A minibinder against an insect MH2 domain

The site on this MH2 domain-containing protein from Neoptera mixes acidic side chains, aromatic rings and exposed strand backbone. A binder has to cover the nonpolar patches while repaying the polar groups for the water it displaces.

Target sequence: MEQLLSGETGSREWCKLAYWELATRVGRQFSVEPESVNVFTCLPHGDGLCLATLAQTAPEPPPDTVRRTRLKIGLGVTLSSELDGVWVYNRSDNPIFVNSPTLDDPDSRTLLVYRVPSGHCLNIFDRTKPNRRLYCRSNCSPSGPVDPNSVRINFAKSAVQVIRAFIRQWTPVKYSKELP

Starting binder, a 73-residue design with a leading loop and two helices: NGNLDENGRIYGVEDLLRRLRKRYARNKAKLDRAEALLAEDPDSELIKRIIRRLKKRMAKTMKMITEIEDAQQ

All structures and outcomes here are computed, so a change in binding is a prediction and never a measurement. Each variant is built on, and compared with, the best design so far, called the parent. Substitutions are always in the binder.

Variant 1. The substitutions are arginine 9 to glutamine, arginine 19 to glutamine, arginine 23 to phenylalanine and lysine 30 to leucine. In the parent, Arg9 hydrogen-bonds to target Tyr114 and the Leu103 backbone. The others form salt bridges to the target: Arg19 to Asp84, Arg23 to Glu35 and Glu82, and Lys30 to Glu8. Predicted binding is much weaker. No reliable pose emerges, plausibly because so much positive charge is withdrawn from an acidic surface.

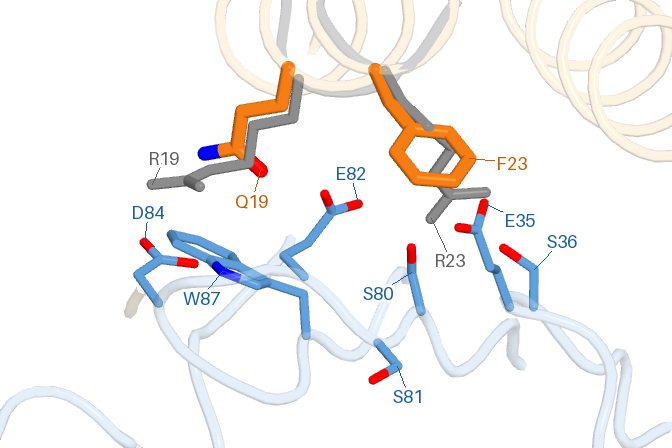
Arginine 23 to phenylalanine and arginine 19 to glutamine, overlaid on the parent's pose near target Glu35, Glu82 and Asp84, with old side chains gray, new ones orange and target residues blue. Here and below, any dashes link polar atoms that lie close in one sampled model; a bond that most other predictions lack is treated as absent in the text.

Variant 2. Leucine 16 goes to tyrosine and lysine 63 to arginine. Leu16 in helix 1 rests against target Tyr89, while Lys63 in helix 2 grazes target His45. The variant comes out far ahead in the prediction and becomes the parent. Tyr16 reaches target Cys121 as well as Tyr89, whereas Arg63 holds no lasting contact. The larger ring probably covers the strand surface better, though neither substitution is tested alone.

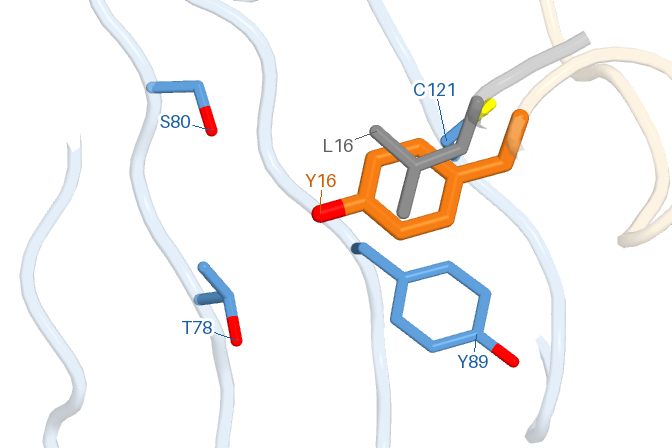
Leucine 16 to tyrosine, with target Thr78, Ser80, Tyr89 and Cys121.

Variant 3. This combines isoleucine 10 to glycine, glycine 12 to leucine, arginine 53 to serine and glutamate 67 to glutamine. On the target, Ile10 lies against His120, Gly12 skims Gly119 through Cys121, Arg53 hydrogen-bonds to the Glu8 backbone, and Glu67 pairs with Arg91. The set is expected to hurt badly. With no dependable pose, the cause is uncertain, but losing isoleucine's bulk while enlarging a glycine could unseat the loop.

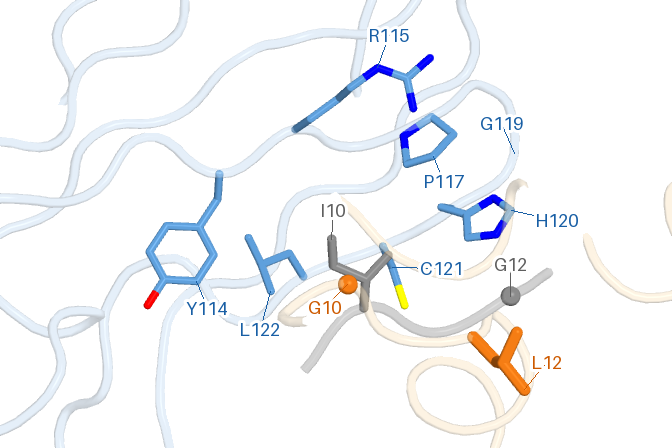
Isoleucine 10 to glycine and glycine 12 to leucine, beside target Gly119, His120, Cys121 and Leu122.

Variant 4. The changes are tyrosine 11 to histidine, asparagine 27 to histidine, lysine 48 to glutamine and methionine 64 to leucine. Tyr11 leans on target Trp87 and pairs backbones with target Cys121. Asn27 just reaches target Glu35, Met64 brushes target Ser36 and Thr78, and Lys48 has no regular partner. Predicted binding is stronger, and all four are carried forward. His11 keeps the tyrosine's contacts, His27 hydrogen-bonds to target Glu35, and Leu64 settles against target Thr78. Either new contact could contribute.

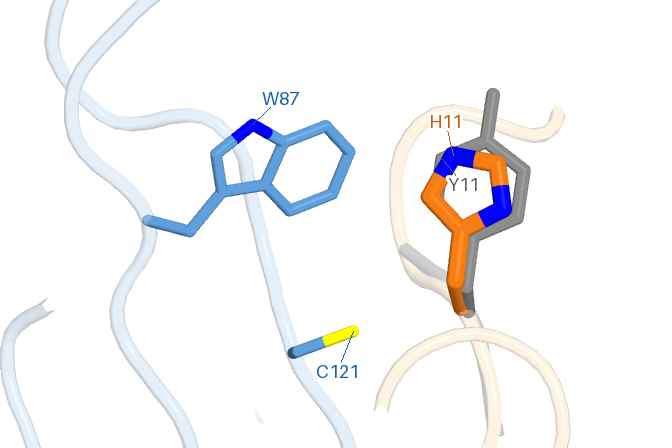
Tyrosine 11 to histidine, with target Trp87 and Cys121.

Variant 5. Asparagine 3 goes to aspartate, arginine 23 to glutamate and arginine 53 to lysine. Asn3 lightly touches target Val113 and Arg115, and Arg53 hydrogen-bonds to the target Gly10 backbone. Beyond its salt bridges, Arg23 hydrogen-bonds to target Ser36 and Ser80. This is expected to be a weaker binder. Glu23 loses that network and puts negative charge beside target Glu35, a likely penalty. Lys53 also gives up the backbone bond.

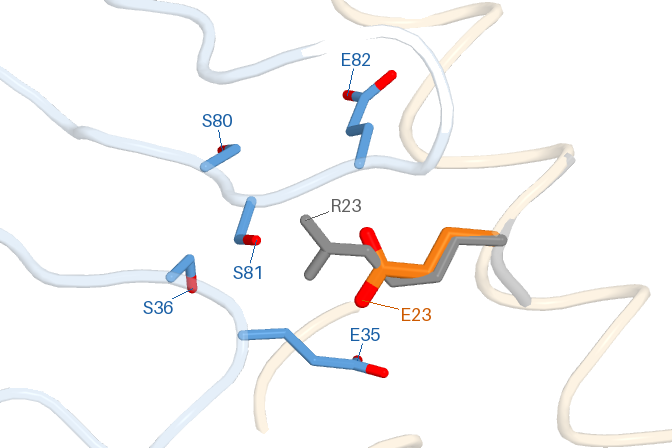
Arginine 23 to glutamate, among target Glu35, Ser36, Ser80 and Glu82.

Variant 6. The substitutions are arginine 23 to tyrosine, leucine 37 to valine, leucine 46 to phenylalanine and glutamate 67 to methionine. Arg23 holds its polar network, Leu37 meets target Leu5, Leu46 skims target Thr9, and Glu67 bonds to target His45 and Arg91. The prediction puts this variant far behind. The binder shifts, Tyr23 only grazes target Asp84, and binder Tyr16 leaves target Tyr89. Phe46 and Met67 find new packing, which apparently cannot replace the lost polar anchors.

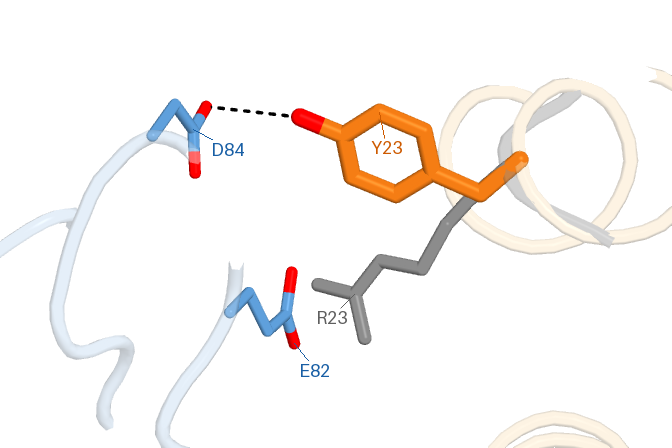
Arginine 23 to tyrosine, with the parent overlaid on the variant's pose, near target Glu82 and Asp84.

Variant 7. Leucine 4 goes to phenylalanine, aspartate 5 to asparagine, arginine 9 to methionine and glutamine 72 to asparagine. Binder Leu4 pairs backbones with target Val113 and, like Arg9, touches target Tyr114. Asp5 has no stable partner, and Gln72 brushes target Tyr89. Predicted binding is essentially unchanged, so the parent stays. Met9 and Asn5 lie against target Tyr114, Phe4 meets target Phe97, and Asn72 hydrogen-bonds to target Tyr89. Arg9's hydrogen bonds seem dispensable, unless these gains offset their loss.

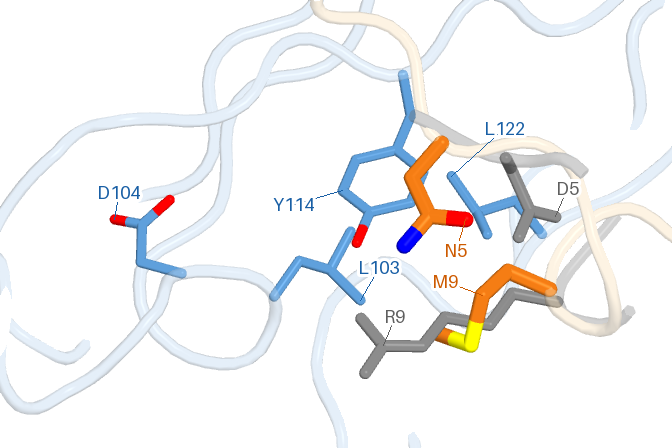
Arginine 9 to methionine and aspartate 5 to asparagine, near target Leu103 and Tyr114.

Variant 8. This tries glycine 2 to aspartate, arginine 9 to lysine, histidine 11 to tyrosine and arginine 33 to glutamate. Gly2 bonds to the target Val113 backbone, Arg9 and His11 sit on target Tyr114 and Trp87 respectively, and Arg33 touches target Leu4. The variant comes out level in the prediction and is not kept. Asp2 and Glu33 lose contact, while Lys9 retains target Tyr114. Tyr11 reproduces the histidine's contacts, suggesting that either ring serves.

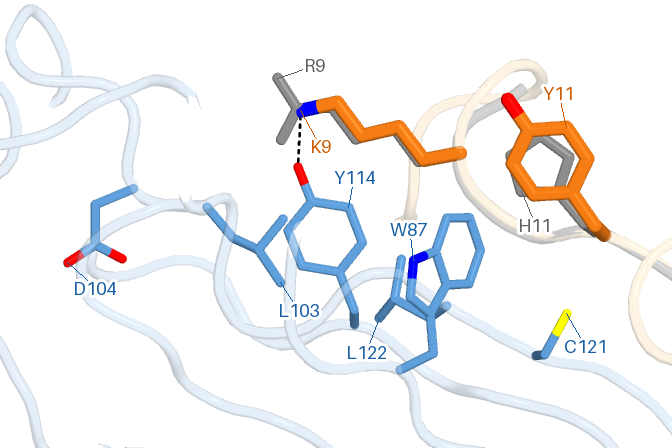
Arginine 9 to lysine and histidine 11 to tyrosine, with target Trp87, Tyr114 and Cys121.

Variant 9. Arginine 9 goes to proline and isoleucine 50 to valine. Arg9 bonds to target Leu103 and Tyr114, and Ile50 lies against target Leu5, Glu8 and Thr9. The pair is expected neither to help nor to hurt, and the parent stands. Pro9 nestles against target Tyr114 and Leu122, while Val50 loses only Thr9. Packing appears to matter more than charge at position 9.

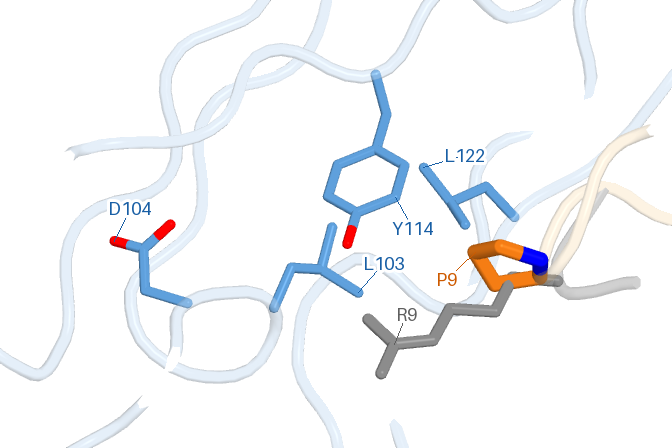
Arginine 9 to proline, near target Leu103, Tyr114 and Leu122.

Variant 10. The changes are arginine 19 to glutamate, arginine 23 to glutamate, isoleucine 50 to valine and leucine 64 to arginine. The arginines pair with target Asp84, Glu35 and Glu82, Ile50 covers target Leu5, and Leu64 touches target Thr78. A much weaker binder is expected. The model finds no convincing pose. Since Val50 was tolerated earlier, repulsion from the target's acids is the likelier cause, with Arg64 possibly contributing.

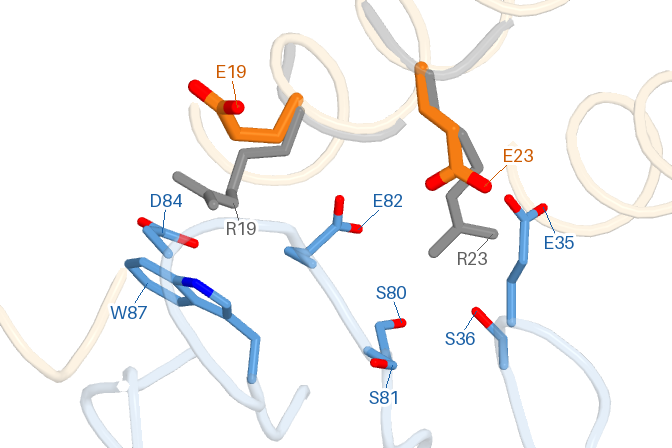
Arginines 19 and 23 to glutamate, overlaid on the parent's pose near target Glu35, Glu82 and Asp84.

Variant 11. In helix 2, leucine 54 goes to methionine, arginine 57 to lysine and isoleucine 68 to threonine. Leu54 grazes target Glu8, Arg57 forms a salt bridge with it, and Ile68 rests on target Tyr89. This variant comes out ahead in the prediction and is the new parent. Thr68 keeps Tyr89 and adds a hydrogen bond to target Arg91, while binder Ala34 and Leu37 close on target Leu4. These gains may outweigh the losses, which include the salt bridge and Leu64's packing. Met54 makes no persistent contact.

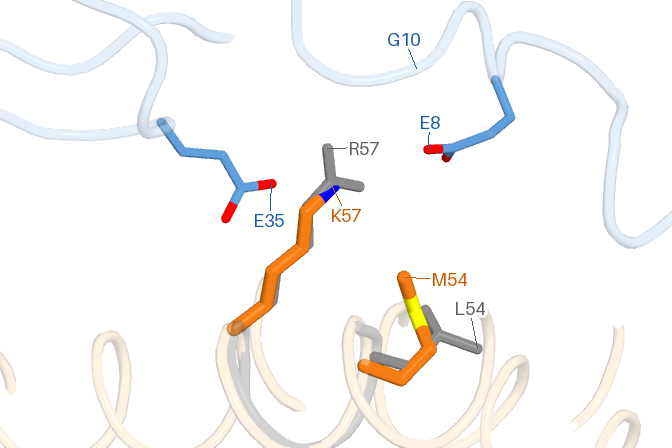
Arginine 57 to lysine and leucine 54 to methionine, with target Glu8, Gly10 and Glu35.

Variant 12. Arginine 19 goes to phenylalanine and lysine 30 to leucine. Arg19 pairs with target Asp84 and lies along target Trp87, while Lys30 skims target Leu4 and Ser6. The substitutions are expected to hurt. Phe19 moves to target Ser80 and Glu82, and Leu30 meets target Gln3 and Leu4. A nonpolar ring beside an acid is probably a poor trade for a salt bridge.

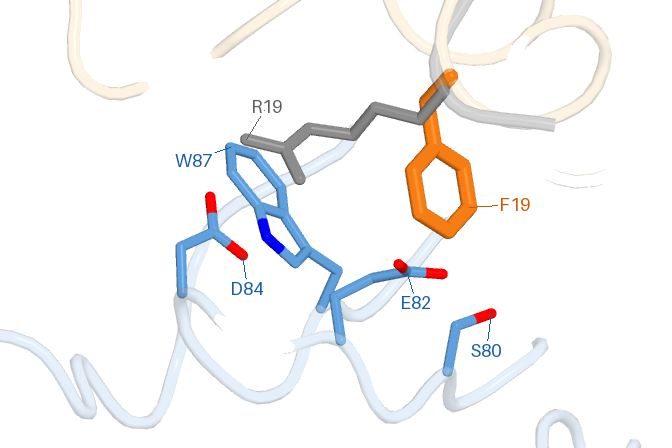
Arginine 19 to phenylalanine, among target Ser80, Glu82, Asp84 and Trp87.

Variant 13. The substitutions are leucine 4 to glutamate, arginine 33 to isoleucine and lysine 60 to alanine. In this parent, binder Leu4 has no steady partner, Arg33 touches target Leu4, and Lys60 brushes target Pro34. Predicted binding stays about the same, as the parent remains in place. Ile33 preserves the contact with target Leu4, and Glu4 and Ala60 have none that lasts. These positions seem peripheral.

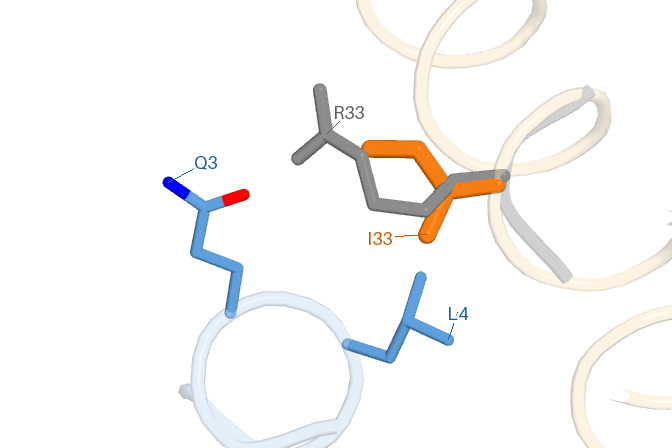
Arginine 33 to isoleucine, beside target Gln3 and Leu4.

Variant 14. This combines valine 13 to isoleucine, arginine 33 to valine, glutamate 67 to leucine and threonine 68 to tryptophan. Val13 and Thr68 touch target Tyr89, and Arg33 touches target Leu4. Glu67 and Thr68 hydrogen-bond to target His45 and Arg91 respectively. The variant falls far behind in the prediction. Ile13 keeps the valine's contacts, but Leu67 and Trp68 press against target Arg91 without hydrogen bonds, which may leave its charge poorly satisfied. Helix 1 also loses packing on target Leu4.

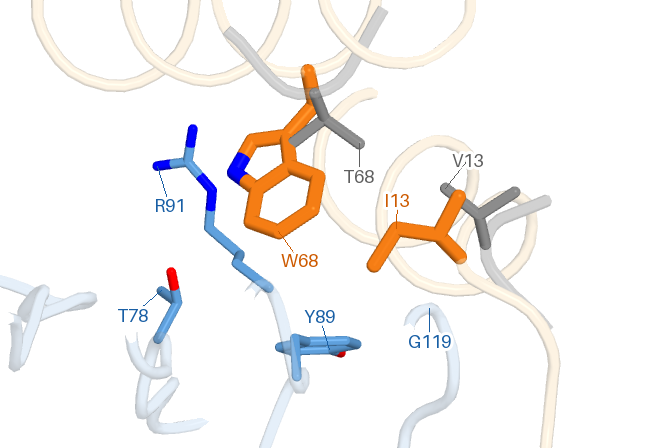
Threonine 68 to tryptophan and valine 13 to isoleucine, with target Tyr89, Arg91 and Gly119.

Variant 15. Aspartate 5 goes to histidine, arginine 23 to tyrosine, arginine 53 to isoleucine and glutamate 67 to lysine. On the target, Asp5 touches Tyr114, Arg23 bonds to Ser36, Ser80 and Glu82, Arg53 to Glu8 and Gly10, and Glu67 to His45. Predicted binding is far weaker. No trustworthy pose remains, perhaps because polar anchors disappear from both helices together.

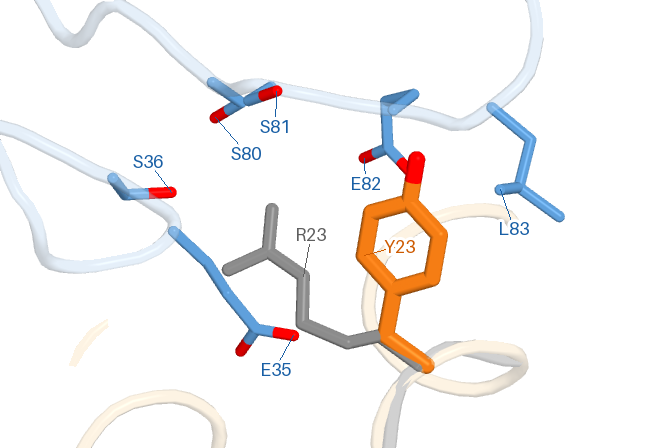
Arginine 23 to tyrosine, overlaid on the parent's pose near target Glu35, Ser36, Ser80 and Glu82.

Variant 16. The changes are asparagine 3 to leucine, histidine 11 to isoleucine, arginine 19 to histidine and glutamine 72 to phenylalanine. Asn3 skims target Val113 through Arg115, and Gln72 skims target Tyr89. His11 and Arg19 both lean on target Trp87, with Arg19 also pairing with Asp84. This is expected to be a much weaker binder. Its pose is unresolved, so disruption around target Trp87 and Asp84 is only a plausible explanation.

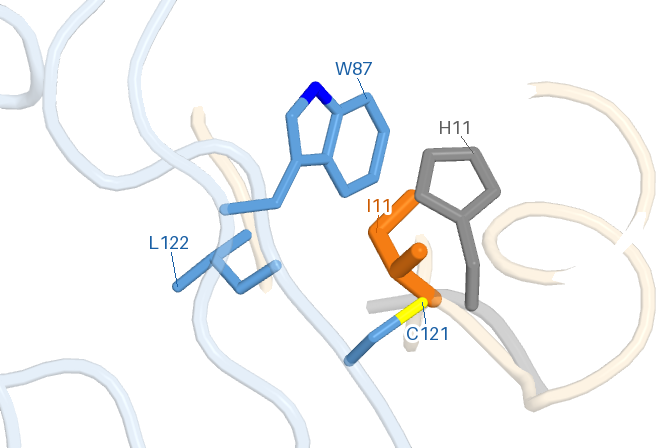
Histidine 11 to isoleucine, with target Trp87, Cys121 and Leu122.

The best design is variant 11, which also carries the substitutions of variants 2 and 4. It has a confidently modelled interface and is predicted to bind much more strongly than the start.

Final binder: NGNLDENGRIHGVEDYLRRLRKRYARHKAKLDRAEALLAEDPDSELIQRIIRRMKKKMAKTMRLITETEDAQQ

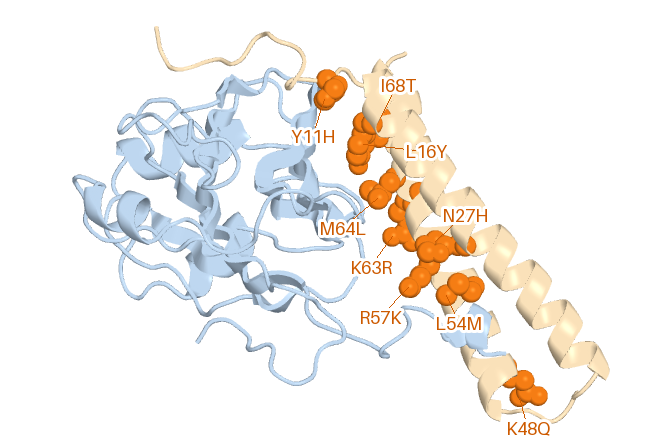
The final complex, with the target pale blue, the binder pale orange and side chains that differ from the start as orange spheres.

The predictions favor arginine at binder positions 19 and 23, facing the target's acidic patch of Glu35, Glu82 and Asp84. Every variant replacing either falls behind, as does every variant replacing binder Arg53 or Glu67, although each carries other substitutions too. Around target Trp87, Tyr89 and the Gly119 to Leu122 strand, they favor a ring at binder position 11, tyrosine at 16, aliphatic side chains at 10 and 13, and preserved backbone pairing. Hydrogen-bonding side chains at 27, 67 and 68 appear to suit target Glu35, His45 and Arg91, while nonpolar ones at 34, 37 and 50 cover target Leu4. Binder positions 4, 9, 33 and 60 look permissive. The predictions argue against acids or aromatic rings in place of Arg19 and Arg23, and against bulky hydrophobic groups crowding target Arg91.